# Minibinder variants against a Capnocytophaga antirestriction protein

The target was an antirestriction protein from Capnocytophaga.

Target sequence: MNYILNEIRIYVGTYKKYNEGNLFGKWFTLSNYDDIEAFYADCKRLHQDEEDPELMFQDWKCPPIFDGFIGECHLDKSIFEMALLLEEMSDDDIEIVQNYIYLTGIPLNEQTIEKAQERYIGYFSTETDFAEYYAEQTGLLQNIPDEVAMYFDYEAYARDLDFMEHNNHYFYNY

Starting binder sequence: RPYEMMDRNYEKLSARYPEPGRRFAAFREARAAGAPEARLSRLYRAAFRYLIEQDQEDLQRLLR

In silico complex, binder last:
């Protein structure tokens, strides 16, 4: 069972019942369905007392990485595909992608996962720690004698670096 | 409109169901203060969540 889909739950009523003050509905867990069509079919079965039920998603719970995938009358079709991709990723990798989405505003899709991974630099407790790491990786001080390099002002250097950062996760800004 | 049903019935709901009433009051206060739609949606759904646990026949009679 896909553990990501098990965390996605939607309370499904209808607009007709809602407007009449009738909150009849049910919590549906997406892990119980093979695809979005199976989910919708079961929702319509619950409301089969109506000839052509107009489904209303009245409440939902989902992981933050899916923010924007669920609305009152909208469920992003790709949510099942994305959950399958995320299931194969470590929790650390999922967190990296989530921070990248926050920084760029680009919604979750296969391309955003690839870009996040390609552009990821690392986790650093402080901007200065990142600057020290980056200076080493680029060889900034490789030809400077140790007795001089020991006085290098990493704090000043860090202030001039142009990278994206959120929750101590650092990404290239390209 | 999703907020209209509770707005219309605010006094009846608050009198019958104090906890949903308090949560919907928080929603109305936030809306008056100009809160973002995302926050309004979360506050509204918090009140809604308690109502779906109530006896639906009693709720329907109240909202008639």
């Amino acid at each position: 069972m896909n553990y990501i889909l098990n965390e996605i739950r939607i309370y499904v009523g209808t607009y007709k019942k809602y407007n009449e003050g009738n909150l009849f509905g049910k919590w549906f867990t997406l892990s119980n369905y093979d695809d979005i069509e199976a989910f919708y079919a079961d929702c319509k079965r619950l409301h089969q007392d109506e000839e052509d039920p107009e489904l209303m998603f009245q409440d939902w719970k989902c992981p933050p990485i899916f923010d924007g995938f669920i609305g009152e009358c909208h469920l992003d079709k790709s949510i099942f595909e994305m959950a399958l991709l995320l299931e194969e990723m470590s929790d650390d990798d999922i967190e990296i992608v989530q921070n990248y989405i926050y920084l760029t505003g680009i919604p979750l899709n296969e391309q955003t996962i690839e870009k996040a991974q390609e552009r990821y630099i690392g986790y650093f407790s402080t901007e200065t720690d990142f600057a020290e790491y980056y200076a080493e990786q680029t060889g900034l001080l490789q030809n400077i004698p140790d007795e001089v390099a020991m006085y290098f002002d990493y704090e000043a250097y860090a202030r001039d670096l142009d990278f994206m950062e959120h929750n101590n996760h650092y990404f290239y800004n390209y | 409109r999703p907020y209209e049903m509770m707005d219309r019935n605010y006094e009846k709901l608050s009198a019958r169901y104090p906890e949903p009433g308090r949560r919907f009051a928080a929603f109305r206060e936030a809306r008056a203060a100009g809160a973002p739609e995302a926050r309004l949606s979360r506050l509204y759904r918090a009140a809604f969540r308690y109502l779906i646990e109530q006896d639906q026949e009693d709720l329907q009679r109240l909202l008639r």

All structures and outcomes described here came from computed predictions, and no affinity was measured.

## 1. Q56S

Q56S left predicted affinity essentially unchanged, so the starting sequence remained the working design. Q56, in binder helix 4, had rested against target L23, whereas the shorter serine made no consistent contact. Elsewhere, binder R8 gained a hydrogen bond to the backbone of target N19. The glutamine's packing appeared dispensable.

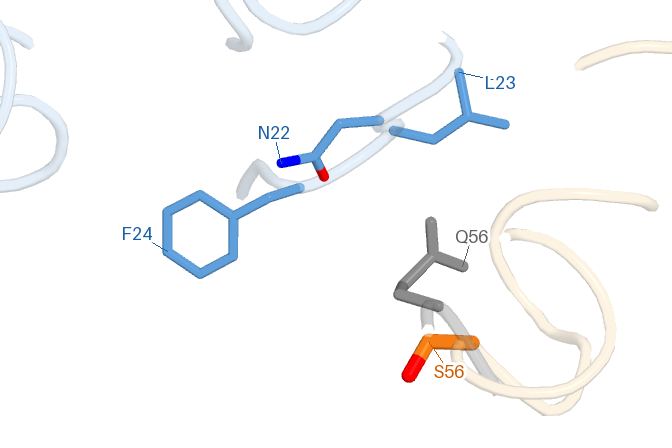
Q56S near target N22, L23 and F24, with the old side chain in gray, the new one in orange and target residues in blue. Here and below, any dashes link polar atoms that lie close in one sampled model; the description keeps to bonds found in a majority of the models.

## 2. I52E

I52E was predicted to impair binding severely. The isoleucine, in binder helix 3, had packed against target Y11 and L23, and the variant could not be placed reliably on the target. Burying a carboxylate against these largely nonpolar side chains would probably cost it its water without supplying a countercharge.

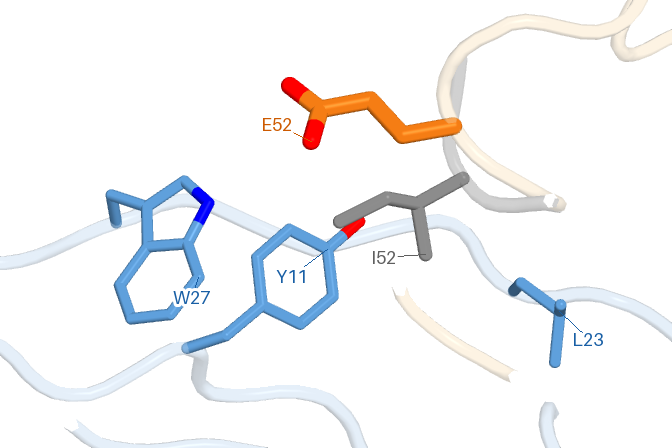
I52E superimposed on the earlier design's pose, beside target Y11, L23 and W27.

## 3. P2D, I52F and Q60H

Predicted affinity decreased with P2D, I52F and Q60H. Binder P2, in the N-terminal loop, had touched target E72 and made a backbone hydrogen bond to target Y18. Binder I52 had covered target Y11 and L23, and Q60 in helix 4 had met target N22. No dependable pose emerged. Repulsion between aspartate and E72, or crowding by phenylalanine, could have contributed, but neither was tested alone.

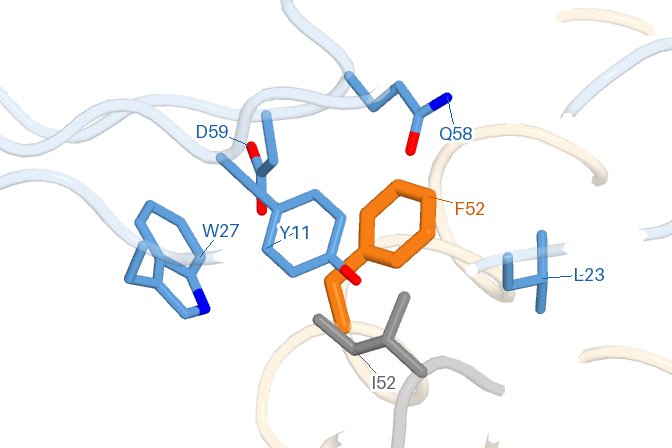
I52F with target Y11, L23, W27, Q58 and D59.

## 4. R45Q

R45Q was expected to reduce affinity sharply. From binder helix 3, R45 had formed a salt bridge with target D59 and lain against D59 and W60. With glutamine, the binder's position became uncertain. Glutamine can donate hydrogen bonds but is shorter and neutral, which suggested that this site needed arginine's charge, its reach or both.

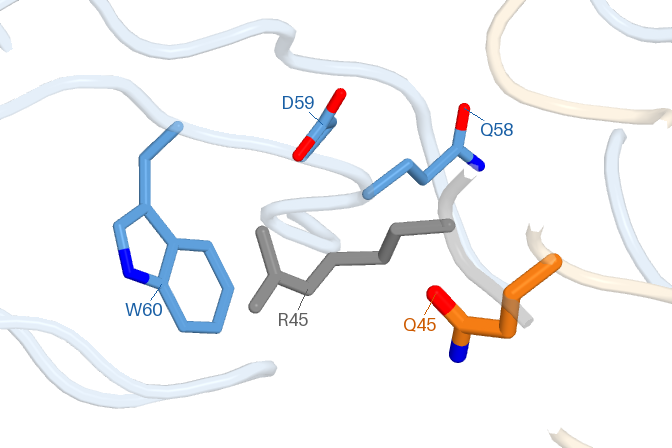
R45Q with target Q58, D59 and W60.

## 5. R8Y

R8Y was predicted to destabilize the complex. R8, in binder helix 1, had only grazed target N19, yet the tyrosine variant had no well-defined binding mode. So light a contact did not readily explain the loss, although a rigid ring may have suited this polar site less than a flexible arginine.

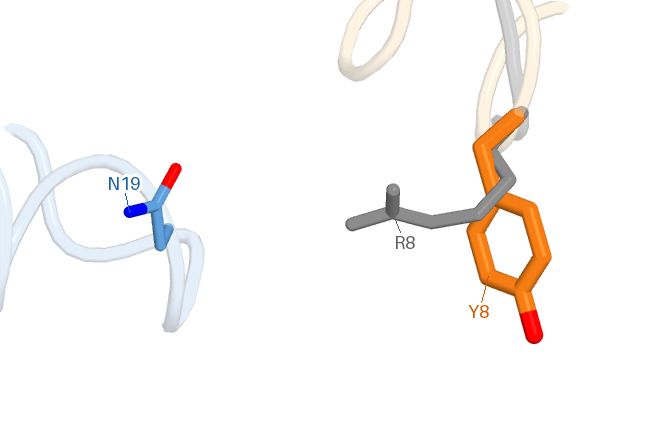
R8Y overlaid on the earlier design's pose, next to target N19.

## 6. L59V

With L59V, predicted affinity increased, and the variant became the working design. Both leucine and valine at this helix 4 position packed against target L23. The new contacts arose elsewhere: binder R45 met target Q58, binder F48 met target D59, and binder L63 reached target L23. A smaller side chain that was still nonpolar may have let the surrounding surface settle closer.

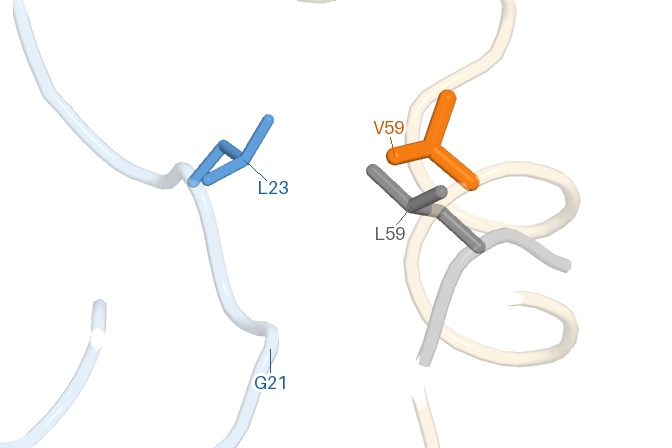
L59V with target G21 and L23.

## 7. G21E

The binder mutation G21E caused a large decrease in predicted affinity. This glycine, in helix 2, had no persistent contact with the target, so direct contacts did not explain why the variant lacked a reliable pose. Adding a charged side chain where there had been none may have disturbed the binder's own fold.

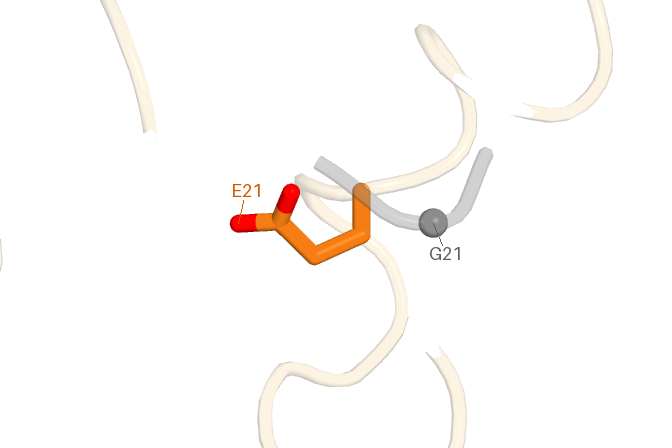
Binder G21E laid onto the earlier design's pose, with no target residue close enough to draw.

## 8. F24Y

F24Y in the binder was predicted to improve binding and joined L59V in the working design. Neither ring at this helix 2 position engaged the target consistently. However, binder M5 now packed against target G21, and binder Y44 added packing to its hydrogen bond with target Y18. The extra hydroxyl presumably acted indirectly, perhaps by adjusting how the binder's helices sat together.

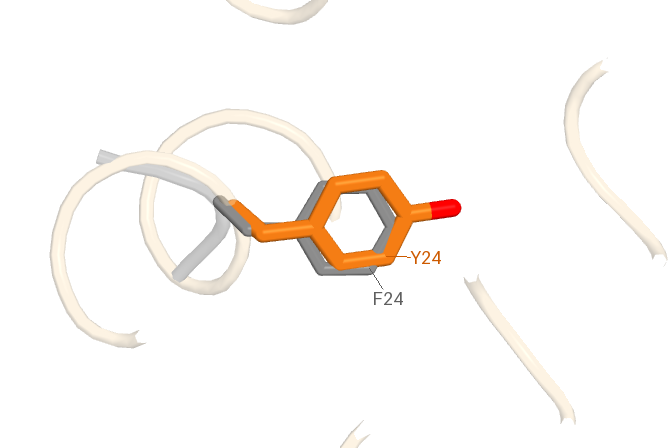
Binder F24Y, with no target residue near enough to show.

## 9. M5R, R8E and F48L

Together, M5R, R8E and F48L were expected to reduce affinity greatly. In binder helix 1, M5 had packed against target Y18 and G21; arginine instead lay against target N22, with a backbone-to-backbone hydrogen bond to target E20. R8E removed a hydrogen bond to the backbone of target N19. In helix 3, F48L kept target L23 and Q58 but exchanged Y11 and D59 for Y18.

The binder also shifted, separating its P2 from target E72 and breaking the hydrogen bond from its R45 to the backbone of target W60. Poorer nonpolar coverage was a plausible cause, though no single mutation could be blamed.

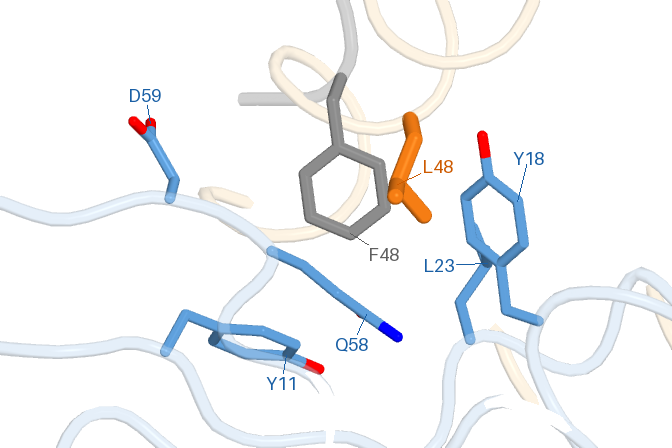
F48L with target Y11, Y18, L23, Q58 and D59.

## 10. M5F, E29A and Y44R

The combination of M5F, E29A and Y44R was predicted to destabilize the complex strongly. Binder F5 kept methionine's contacts with target Y18 and G21 and added N19 and E20. Position 29, in helix 2, had no regular target contact before or after. In helix 3, Y44R traded packing and hydrogen bonding with target Y18 for a salt bridge with target E72.

Binder P2 also lost its backbone hydrogen bond to Y18, and binder L63 left target L23. The new interactions apparently did not repay these losses, but the mutations' separate effects remained unknown.

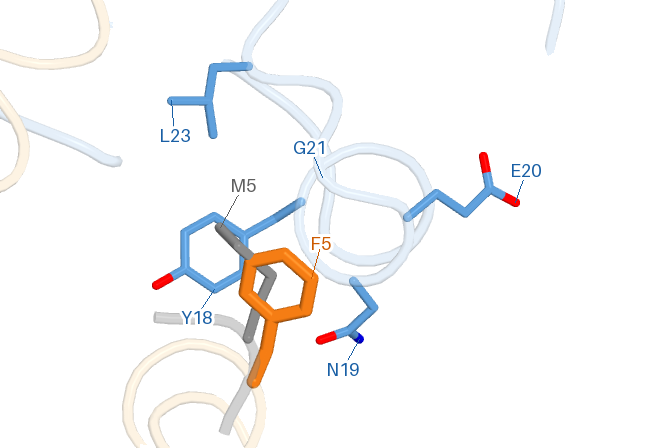
M5F with target Y18, N19, E20, G21 and L23.

## 11. P2F, Y44R and I52E

Predicted affinity decreased steeply with P2F, Y44R and I52E. Binder P2 and Y44 had both packed against and hydrogen-bonded to target Y18, with P2 also touching E72. Binder I52 had contacted target Y11, L23 and W27. The variant could not be positioned with confidence. I52E had been damaging alone and might have sufficed here, so little could be concluded about the other mutations.

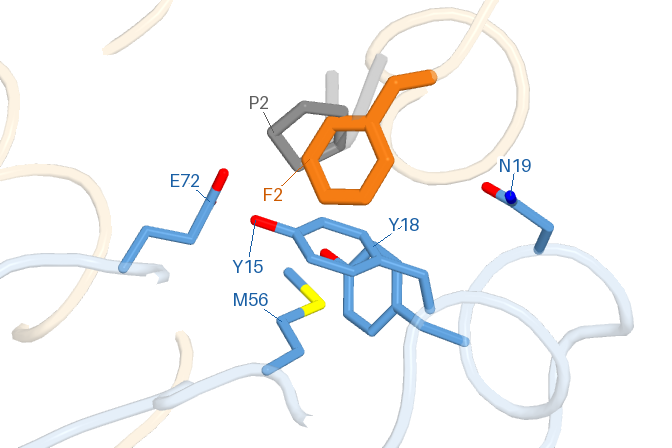
P2F with target Y15, Y18, N19, M56 and E72.

## 12. R45K

R45K was predicted to impair binding. Binder R45 had lain along target Q58, D59 and W60, with a salt bridge to D59 and a hydrogen bond to the W60 backbone. In a shifted pose, lysine instead paired with target E72 and touched Y18. Binder E4, M5 and M6 gained contacts with target E20, N22 and G21, respectively, while binder P2 and M5 lost interactions with Y18.

Positive charge alone thus seemed insufficient. Taken with R45Q, the result pointed to arginine's long reach and its guanidinium group, which can donate hydrogen bonds in several directions.

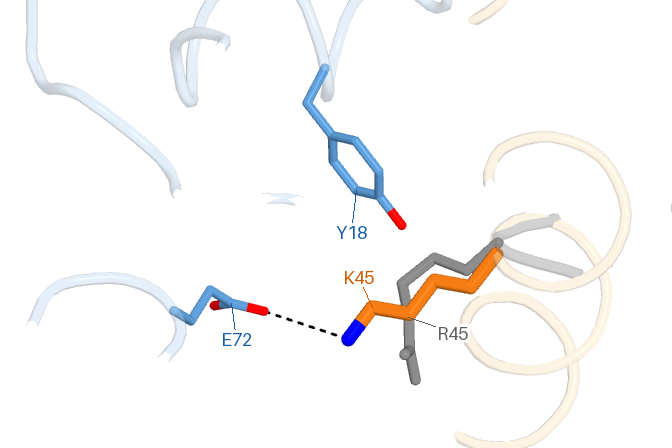
R45K near target Y18 and E72, with the old binder superimposed on the new pose.

## 13. M5F, Y44R and I52R

M5F, Y44R and I52R were jointly expected to reduce affinity substantially. Binder M5 and Y44 had held target Y18, while binder I52 had occupied the patch formed by target Y11, L23 and W27. No trustworthy pose was obtained. Arginine, like glutamate, probably suited that patch poorly, but M5F and Y44R had already appeared together in a strongly unfavorable variant, leaving the cause unresolved.

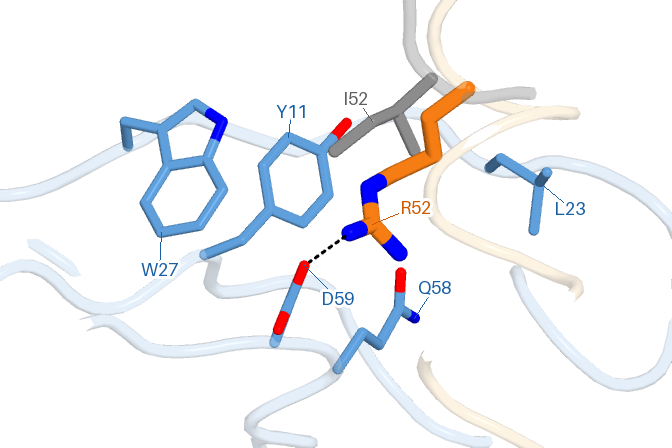
I52R with target Y11, L23, W27, Q58 and D59.

## 14. Q56M

Q56M made no appreciable difference to predicted affinity and was not kept. Methionine packed against target L23, which binder Q56 only brushed in the working design, and binder Q60 gained a hydrogen bond to the L23 backbone. Meanwhile, binder L51 and V59 lost contact with that leucine. The mutation seemed to redistribute contacts around L23 without a net benefit.

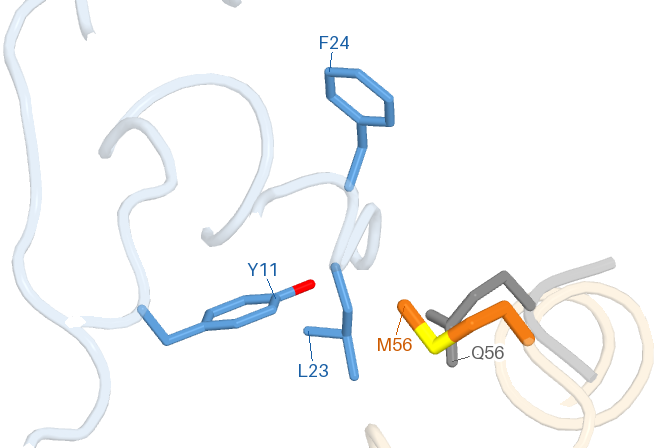
Q56M with target Y11, L23 and F24.

## 15. V59H

V59H was predicted to destabilize the complex severely. Binder V59 had rested against target L23, and histidine left the binding mode unresolved. A bulkier, more polar ring probably fitted badly beside the target leucine, consistent with the earlier preference for valine over leucine at this binder position.

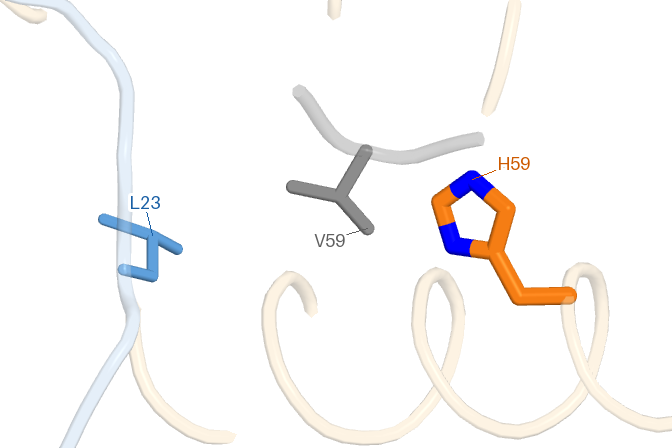
V59H placed on the earlier design's pose, beside target L23.

## 16. L63S

With L63S, predicted affinity decreased by a wide margin. L63, in the binder's C-terminal loop, had covered target G21 and L23, and the serine variant found no convincing placement. A small polar side chain probably could not replace that hydrophobic cover, which appeared important despite lying almost at the end of the chain.

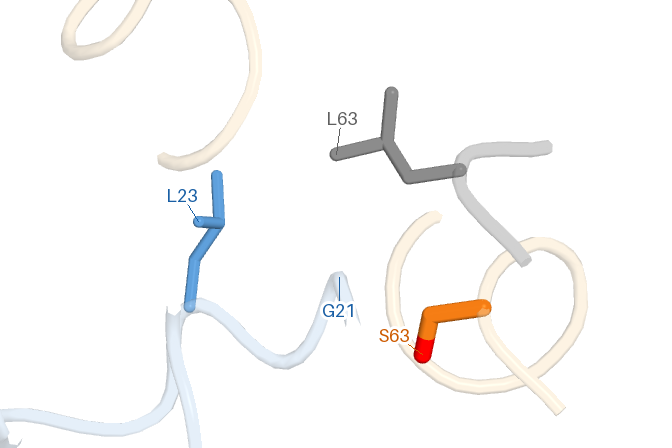
L63S overlaid on the earlier design's pose, with target G21 and L23.

## 17. P20F, A25G and E57D

P20F, A25G and E57D were together expected to enhance affinity, and all were carried into the working design. Binder positions 20 and 25 in helix 2 and 57 in helix 4 made no lasting target contact before or after. Elsewhere, binder M6 gained packing against target Y18, and binder Q60 exchanged its contact with target N22 for hydrogen bonds to the backbones of target G21 and L23. Packing was lost between binder Y44 and target Y18, and between binder V59 and target L23.

The benefit was probably indirect, perhaps a small rearrangement of the helices, and could not be assigned to any one mutation.

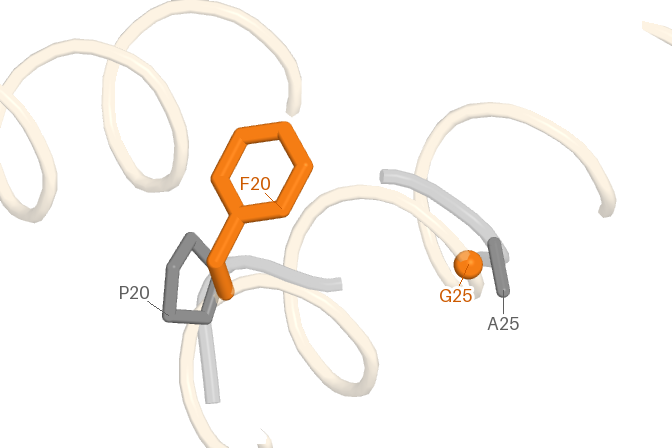
Binder P20F and A25G, with no target residue close enough to appear.

## 18. M6L, R49W and I52V

Combining M6L, R49W and I52V was predicted to impair binding greatly. Binder M6 had touched target Y18, and binder I52 had packed against target Y11, L23 and W27. R49, in binder helix 3, had formed a salt bridge with target D59 while lying against the positively charged target K61. The variant gave no reliable pose. Tryptophan removed the possible repulsion but also the charge needed for the salt bridge, and valine may have underfilled the nonpolar patch. These effects could not be separated from each other or from M6L.

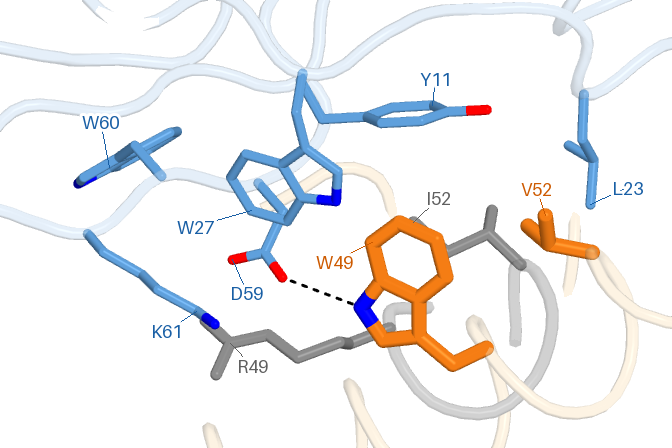
R49W and I52V with target Y11, L23, W27, D59, W60 and K61.

## The final design and what the predictions favored

The best design was variant 17, which carried P20F, F24Y, A25G, E57D and L59V. Its predicted affinity was far higher than that of the starting binder, and its interface was modelled with confidence.

Final binder sequence: RPYEMMDRNYEKLSARYPEFGRRYGAFREARAAGAPEARLSRLYRAAFRYLIEQDQDDVQRLLR

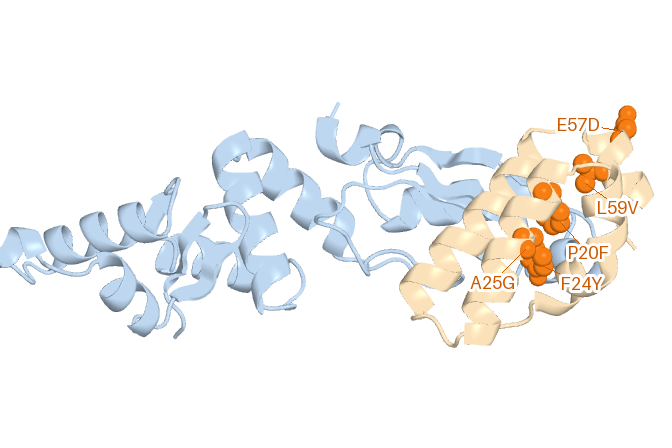
The whole final complex, with the target in pale blue, the binder in pale orange and side chains that differ from the start as orange spheres.

The predictions favored hydrophobic cover around target L23. Binder F48, L51, I52 and L63 supplied it, with F48 and I52 extending to target Y11, I52 to W27, and L63 to G21. Compact, nonpolar valine was preferred at binder position 59, whereas position 56 tolerated serine and methionine. Beside this patch, target D59 paired with binder R45 and R49, and the evidence for arginine was clearest at position 45.

Target Y18 was held by the flexible, nonpolar binder residues M5 and M6 and by a hydrogen bond from binder Y44, although these were only ever changed alongside other residues. The long polar side chains of binder R8 and Q60 hydrogen-bonded to the target backbone at N19, G21 and L23. Every predicted gain left these interface residues in place and came from trimming position 59 or from mutations outside the contact surface.

The predictions argued against glutamate at binder positions 21 and 52, histidine at 59, serine at 63, tyrosine at 8, and glutamine or lysine at 45. Overall, they favored a binder that kept close-fitting nonpolar side chains over target Y11 and L23, retained its hold on target Y18, and offered arginine to target D59.